The target was mitochondrial glutaredoxin-2 from Hexacorallia.

Target sequence: MAAARAALSFVEKAIKSHNVVVFSKTTCPFCIMAKQTLSEAGIQKMQVYEIETREDGADIQEALKSLTGRSTVPNVFIKGTSIGGGSETAELYQSGRLTEMLQEQGIIK

Starting nanobody, numbered sequentially along the chain: EVQLLESGGGEVQPGGSLRLSCAASGFTIRDYVMSWYRQAPGKQREWVSVISYKGITAYAESVKGRFTISRDNAKNTLYLQMSSLRAEDTAVYYCVRGSDKDYDDFEPAGSYWGQGTLVTVKP

In silico complex, binder last:
């Protein structure tokens, strides 16, 4: 219970504190795709948490499930709102919608 | 029964091309994220390319611009078109089906791997 509460608090603080947050694993193909897509969309700064390198990684995945309905990585947050995983991020980019969202949010010009 | 059968590997000169095929059975390839991995002698398996169930593709930086992943849903077959091949592309190439529509772990329970097809690029 304490570890689960601490992980949830960590995730909530992280997504509030940064414009773009990616919960990731370093060798995950969709995580790599998500980070590449965000960079191609013009994001200069993203806060990346590689959760398999962390002792609390499993607790973070449970917190993500509590917040978003999925425990999987990648999980991409823009201004505190999850936009989904790697496939959803790429779809938004290919449609032009990701660029629009980032411009509307003031994250890119 | 889920089966993935890779073919199309072989020996090729540097700069050459090969097309790998992965015939899938026991499931509909369109419903799943599909990927290619490779393993060079003495190395760990590494991701090469992925195609999402909606057709979105991505590539490892080392192969971007040289390899193209595609699928033919009518034939239930995944492809990897490889061009401008280099010695470092020598590896066993594996077709991989994710466990669900958004495959997001490199070795999850429920992922299915083919037996692999060997690509050798001569020095």
């Amino acid at each position: 219970m304490a570890a689960a509460r601490a992980a949830l608090s960590f995730v909530e603080k992280a997504i509030k504190s940064h414009n773009v947050v990616v919960f990731s694993k370093t060798t995950c193909p969709f995580c790599i795709m998500a980070k590449q897509t965000l960079s191609e969309a013009g994001i200069q700064k993203m806060q990346v948490y590689e959760i398999e390198t962390r002792e609390d990684g499993a607790d973070i995945q449970e917190a993500l499930k509590s917040l978003t309905g999925r425990s999987t990585v990648p999980n991409v947050f823009i201004k505190g709102t999850s936009i989904g995983g790697g496939s959803e991020t790429a779809e938004l980019y290919q449609s032009g919608r990701l660029t629009e969202m980032l411009q509307e949010q003031g994250i890119i010009k | 029964e889920v089966q993935l059968l890779e073919s199309g590997g072989g020996e090729v000169q540097p700069g050459g091309s090969l097309r790998l095929s992965c015939a899938a059975s026991g499931f509909t390839i369109r419903d799943y994220v599909m990927s290619w991995y490779r393993q060079a002698p003495g190395k760990q398996r590494e991701w090469v390319s992925v195609i999402s169930y909606k057709g979105i593709t991505a590539y490892a930086e080392s192969v971007k611009g040289r390899f193209t992943i595609s699928r033919d849903n009518a034939k239930n077959t995944l492809y990897l078109q490889m061009s401008s091949l280099r010695a470092e592309d020598t590896a066993v190439y594996y077709c991989v089906r994710g466990s669900d529509k958004d495959y997001d772990d490199f070795e999850p329970a429920g992922s299915y791997w083919g037996q692999g097809t060997l690509v050798t690029v001569k020095p």

Every structure described here, and every gain or loss in binding, was computed rather than measured.

## Candidate 1: V33Y/V50E

The edits placed an aromatic ring in the binder's CDR1 and an acid in its CDR2. Neither valine had assignable contacts, because the starting design could not be placed reliably on the target. For the binder in complex with the target, V33Y/V50E was predicted to be an affinity-reducing change. The candidate's placement was also uncertain, leaving the loss unexplained, and the starting design remained the parent sequence.

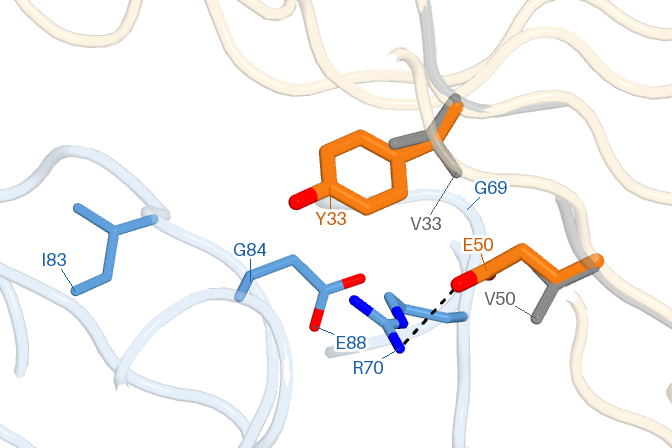
V33Y/V50E near target R70, I83 and E88, with the old binder laid onto the new pose; old side chains are gray, new ones orange and target residues blue. Only one of the repeated predictions is pictured each time, with dashes for its possible hydrogen bonds; the text goes by what most predictions agree on, which may be fewer bonds.

## Candidate 2: D104F/F106H

In CDR3, an aspartate became phenylalanine and a phenylalanine became histidine; neither had known partners. The predicted effect on the binder's hold on the target was a loosening. No dependable binding geometry emerged to suggest why, and both edits were dropped.

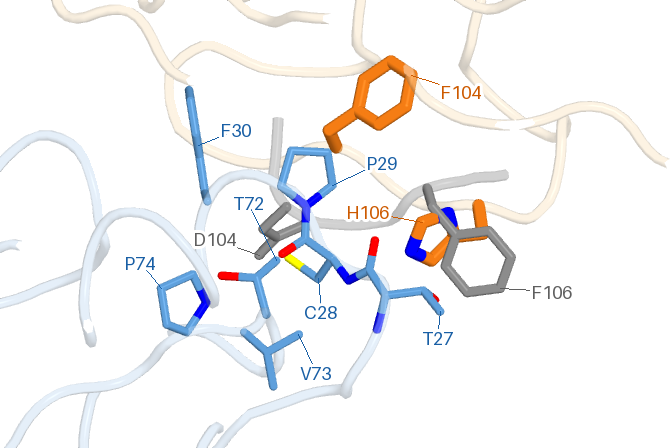
D104F/F106H with target P29, F30, T72 and V73.

## Candidate 3: Y103T/D104E

These CDR3 edits removed a ring and lengthened an acid by one methylene, again at positions without defined contacts. When binding was computed for Y103T/D104E, the result was a gain over the parent sequence, and both edits were kept.

The binder now had a well-defined position. Its E104 lay against target F30, G86 and S87, hydrogen-bonding to the backbone of the latter two and to the S87 hydroxyl, while its T103 only grazed target T72. The extra reach probably let the carboxylate find these donors despite the nearby negative charge of target E88, although removing the tyrosine may also have helped.

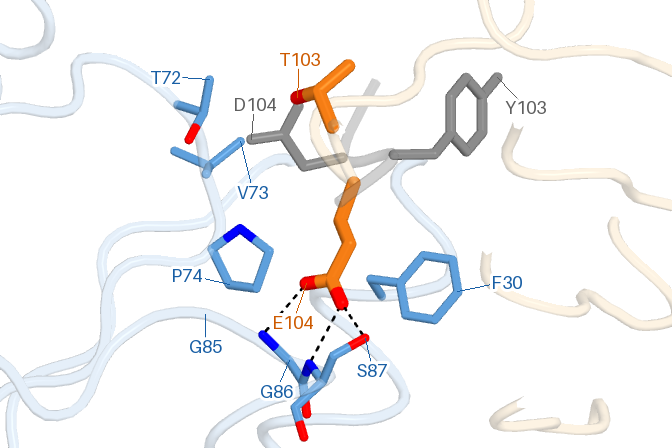
Y103T/D104E with target F30, T72, G86 and S87.

## Candidate 4: I56V/A58G

Each edit removed one carbon from CDR2, where I56 had rested against target M33, S87, A90 and E91, and A58 against M33. I56V/A58G was predicted to make the nanobody a tighter binder than the parent sequence, and was carried forward. V56 retained target S87 and E91, and G58 merely brushed M33. Reduced contact did not readily explain a gain, though smaller residues may have eased crowding around the methionine.

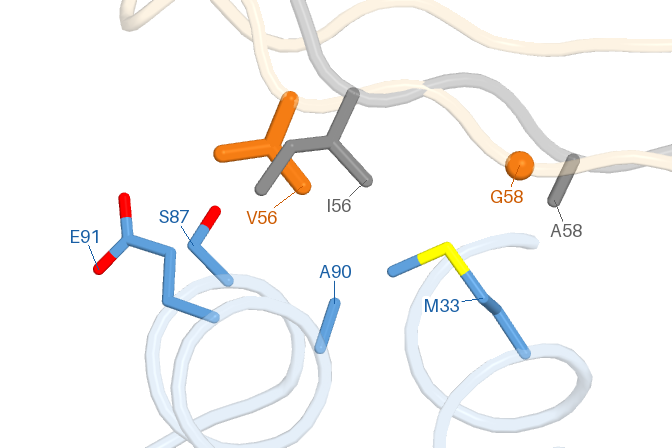
I56V/A58G with target M33, S87, A90 and E91.

## Candidate 5: V33A/K54R

Binder V33, here trimmed to alanine, had touched target F30; K54, exchanged for arginine, had formed a salt bridge with target E88. Set against the parent sequence, the variant bound more tightly in the model and took its place.

A33 still met target F30, and R54 bridged both E88 and E91, as a broad guanidinium group can. Elsewhere, binder Y37 gained contact with target P29 and a hydrogen bond to the T27 backbone, and the backbone of binder Y59 bonded to target Q36. Some CDR3 contacts lapsed, including the salt bridge from D105 to target K25. The binder seemed to have settled differently, through either edit or both.

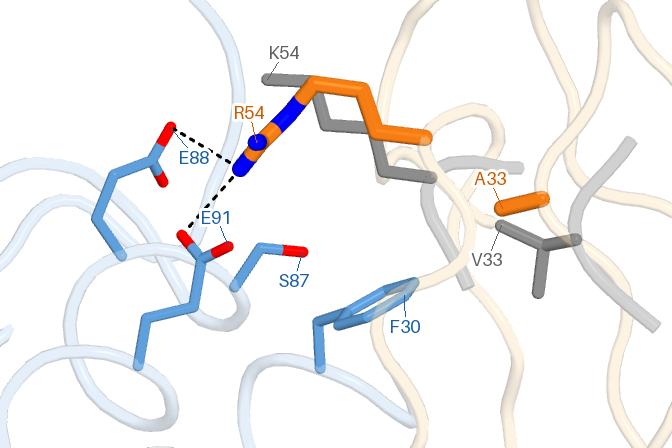
V33A/K54R with target F30, E88 and E91.

## Candidate 6: S52H/R54E

The edits enlarged S52, which lay against target F30, and reversed the charge of R54, the partner of target E88 and E91. On assessment, the candidate was predicted to underperform the parent sequence and was set aside. H52 touched target F30 and S87, but E54 found no lasting partner, and binder E104 lost its packing against S87. Facing two glutamates with another acid was a plausible cause, though the histidine may have contributed.

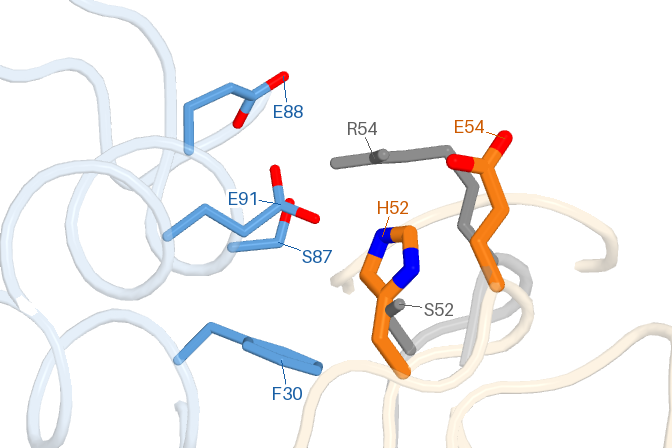
S52H/R54E with target F30, S87, E88 and E91.

## Candidate 7: E104V/E107D

Valine replaced E104, which had contacted target F30 and hydrogen-bonded to S87, and aspartate replaced E107, which had paired with target K25. In the modelled complex, E104V/E107D was a strongly affinity-reducing change and was not kept. The binder could no longer be placed reliably. Aspartate preserved the charge, whereas a valine side chain could accept no hydrogen bonds, so suspicion fell mainly on position 104.

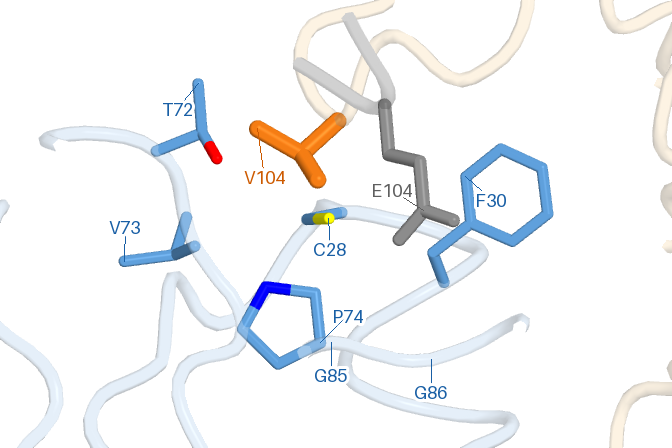
E104V with target F30, V73, G85 and G86.

## Candidate 8: A33Y/R54Y

Tyrosines replaced A33, next to target F30, and R54, which bridged target E88 and E91. The computed effect was a much looser hold, and the parent sequence stood. Y33 still touched target F30, while Y54 hydrogen-bonded to S87 and leaned on E91; binder V56 lost target S87. Neutral contacts apparently could not repay the lost salt bridges, or the ring at position 33 was too bulky.

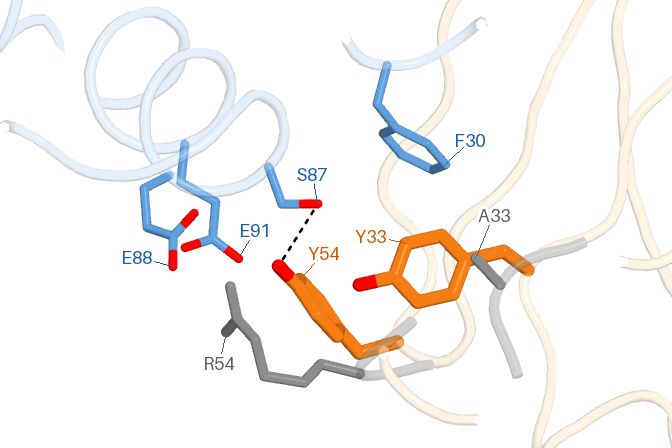
A33Y/R54Y with target F30, S87, E88 and E91.

## Candidate 9: R54I/T57N

Isoleucine removed the charge that R54 offered target E88 and E91, and asparagine replaced T57, which had lightly touched target M33 and Q94. Predicted binding showed a large loss relative to the parent sequence, which was retained. I54 only skimmed target S87 and E91, and N57 skimmed M33. With position 57 marginal before and after, the missing salt bridges were the likelier cause.

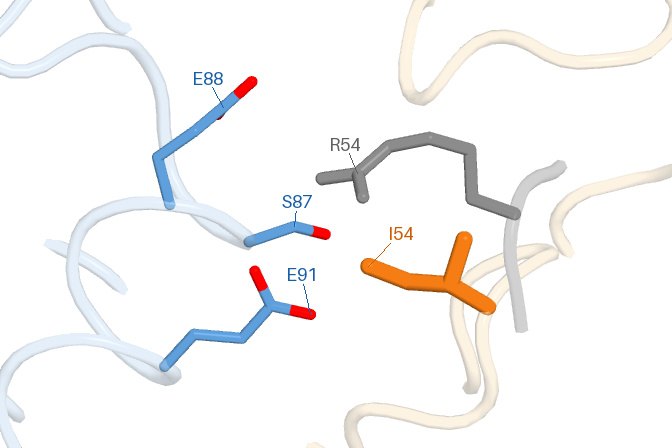
R54I with target S87, E88 and E91.

## Candidate 10: S52A/G58E

Binder S52, beside target F30, lost its hydroxyl, and G58, in faint contact with target M33, acquired an acidic side chain. By prediction, S52A/G58E made the nanobody a far looser binder than the parent sequence, and it was discarded. No trustworthy arrangement of the complex remained. A glutamate may have fitted poorly beside the nonpolar methionine, but its effect could not be separated from that of the alanine.

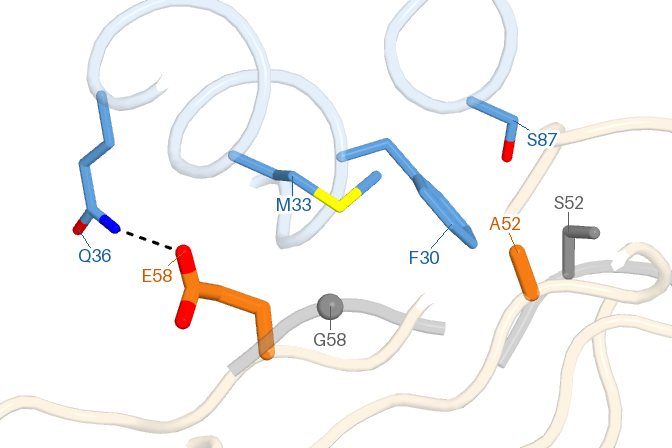
S52A/G58E with target F30, M33, Q36 and S87.

## Candidate 11: E104S/E107H

Two CDR3 acids were replaced: E104, which engaged target F30 and S87, and E107, which paired with target K25. Versus the parent sequence, the variant was expected to bind far more weakly, and it went no further. S104 made only glancing contact with target F30, V73 and P74, H107 had no stable partner, and binder Y37 lost target T27 and P29. Serine was probably too short to reproduce the glutamate's hydrogen bonds, and histidine offered the lysine no negative charge.

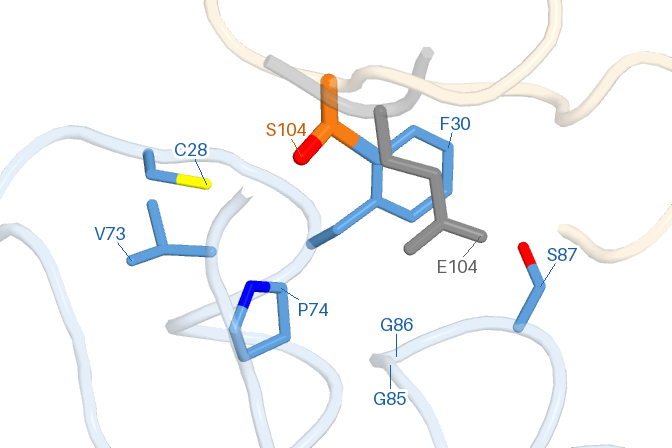
E104S with target F30, V73, P74 and S87.

## Candidate 12: D102Y/E107D

Tyrosine replaced D102, which had no persistent target contact, and aspartate shortened E107, the partner of target K25. Assessed computationally, the candidate outperformed the parent sequence, and both edits were adopted.

Y102 also lacked a steady partner, and D107 kept the salt bridge, so the contacts did not explain the gain. The result did show that aspartate could be accommodated at position 107, strengthening the case against E104V in candidate 7.

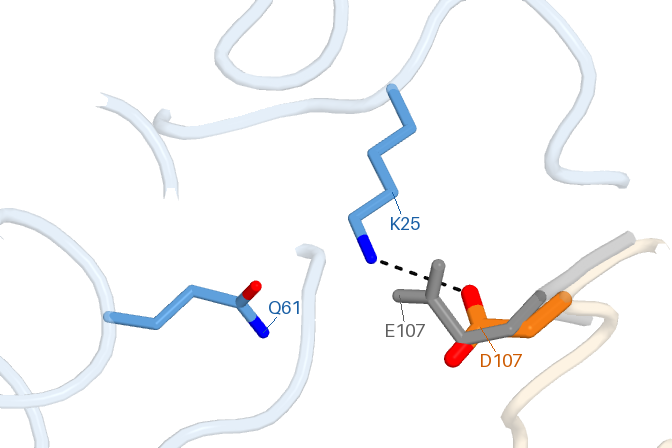
E107D with target K25 and Q61.

## Candidate 13: V56K/T57H

Lysine replaced V56, which sat against target S87 and E91, and histidine replaced T57, at the fringe of target M33 and Q94. For the binder in the complex, this was computed to be a sharply affinity-reducing change, and the parent sequence was unchanged. The binding geometry became uncertain. Although lysine might have paired with target E91, this stretch of CDR2 perhaps needed compact, branched side chains.

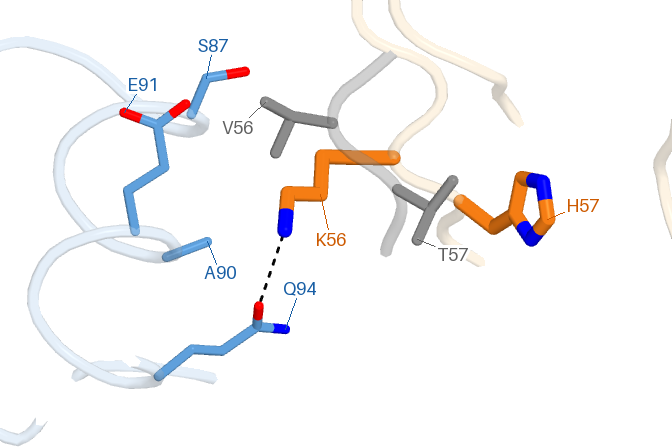
V56K/T57H with target S87, A90, E91 and Q94.

## Candidate 14: R54I/E104L

Aliphatic residues replaced R54, which in this parent sequence bridged only target E91, and E104, which engaged target F30 and S87. The predicted hold on the target became much looser, and neither edit was kept. I54 scarcely reached target E91, and L104 touched S87 without hydrogen bonds. Binder W47 also lost target M33, and the backbones of binder Y59 and E61 released target Q36. Removing both polar anchors seemed to unsettle distant contacts too.

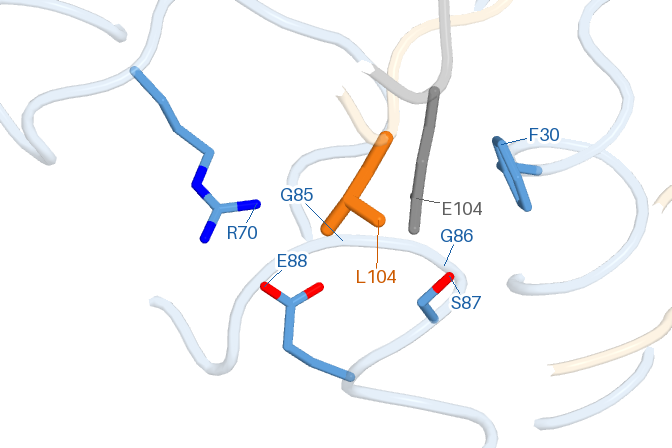
E104L with target F30, G86, S87 and E88.

## Candidate 15: S35L/R54H

Binder S35, which just reached target P29, became leucine, and R54, paired with target E91, became histidine. The result for modelled binding was a large loss relative to the parent sequence, which stayed in place. L35 made fuller contact with target P29, but binder Y37 lost that proline and binder W47 lost target M33. H54 only brushed target S87. Leucine may have displaced existing packing, while the shorter, mostly neutral histidine gave up the salt bridge.

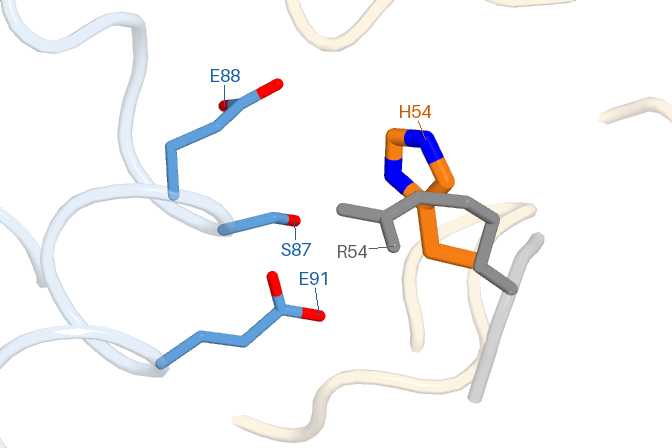
R54H with target S87, E88 and E91.

## Candidate 16: G58N/F106G

The edits added a side chain at G58, near target M33, and removed the ring of F106, which covered target P29 and F30. G58N/F106G was expected to make a much looser binder than the parent sequence and was rejected. The binder shifted, bringing N58 against target A90, E91 and Q94 and losing its hydrogen bonds to target Q36. G106 hardly touched target F30 and V73. Lost aromatic packing probably mattered, though the asparagine could also have driven the movement.

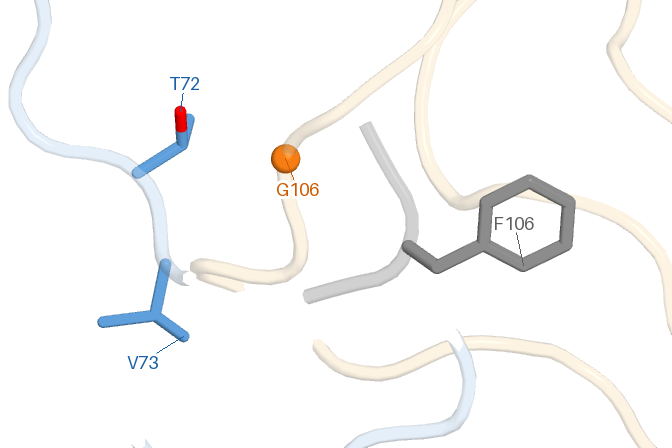
F106G with target T72 and V73, the old binder laid onto the new pose.

## Candidate 17: V50W/F106L

Binder V50 and F106 both lay against target P29 and F30; the first was enlarged and the second reduced. Compared with the parent sequence, the variant bound far more weakly in the prediction and was dropped. It had no reliable placement on the target. Since both new residues were hydrophobic, the loss suggested that shape mattered here as well as nonpolar character.

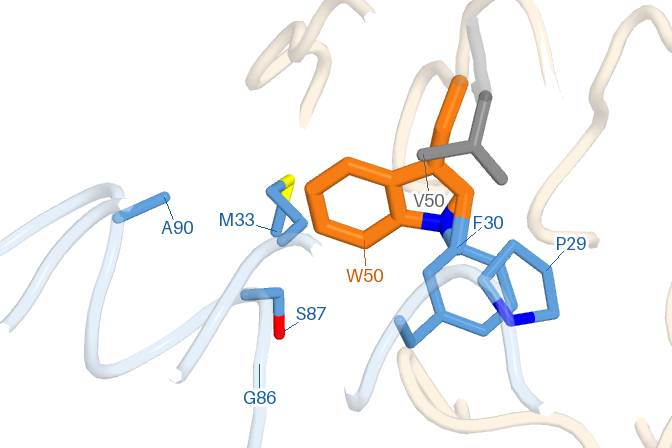
V50W with target P29, F30, M33 and S87.

## Candidate 18: A33W/S52K

Tryptophan and lysine replaced A33 and S52, two small binder residues adjoining target F30. On evaluation, the candidate's predicted binding fell far short of the parent sequence, which was kept. Both new residues still touched target F30, and K52 also reached M33. However, binder R54 lost its salt bridge, and V56 lost target S87 and E91. The added bulk probably pushed CDR2 away from that helix.

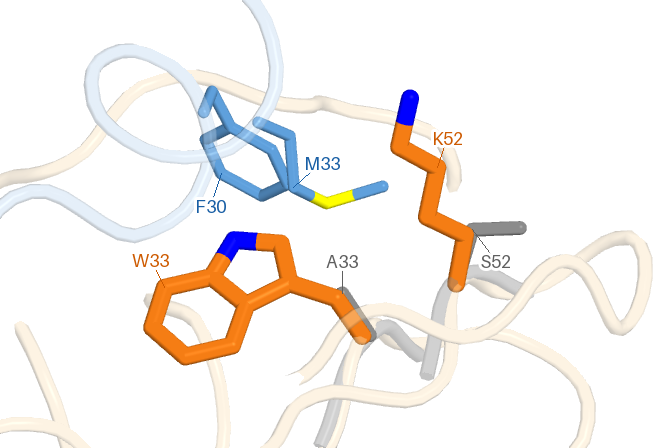
A33W/S52K with target F30 and M33, the old binder laid onto the new pose.

## Candidate 19: R54N/E104Y

Asparagine replaced R54, the partner of target E91, and tyrosine replaced E104, which touched target F30 and hydrogen-bonded to S87. For the complex, R54N/E104Y was predicted to be a severely affinity-reducing change and was not adopted. The binder's position was too uncertain to assign contacts, but the loss agreed with the other candidates that removed either charged residue.

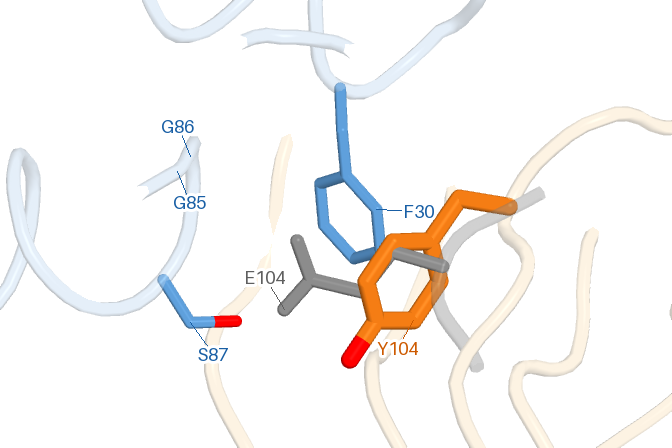
E104Y with target F30, G85, G86 and S87.

## What the predictions favored

The best design was candidate 12, with far better predicted binding than the start. It carried V33A/K54R/I56V/A58G/D102Y/Y103T/D104E/E107D and had a confidently modelled interface.

Final sequence: EVQLLESGGGEVQPGGSLRLSCAASGFTIRDYAMSWYRQAPGKQREWVSVISYRGVTGYAESVKGRFTISRDNAKNTLYLQMSSLRAEDTAVYYCVRGSDKYTEDFDPAGSYWGQGTLVTVKP

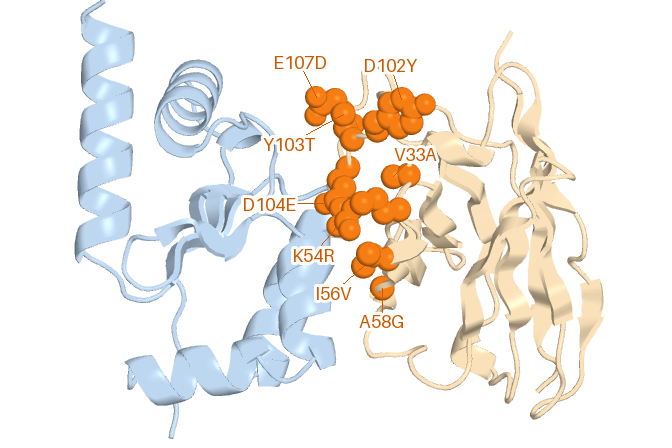
The whole final complex, with the target pale blue, the binder pale orange and side chains that differ from the start as orange spheres.

The predictions favored a closely fitted, largely nonpolar surface around target P29 and F30. Binder V50 and F106 contacted both, the small A33 and S52 adjoined F30, and framework Y37 and W47 covered P29, with W47 extending to target I32 and M33. Compact residues were preferred at binder positions 56 and 58.

Around this core, they favored a glutamate at binder position 104 to hydrogen-bond with target S87, an arginine at 54 to pair with target E91, and an acid at 107 for target K25. Backbone hydrogen bonds from binder Y59 and E61 to target Q36, and a salt bridge from binder K64 to target E40, extended the polar rim.

Because edits came in pairs, individual preferences remained inferences. With that limit, the predictions argued against replacing binder R54, E104 or F106, and against adding bulk at positions 33, 35, 50, 52 or 56 to 58, even where a larger side chain made new contacts.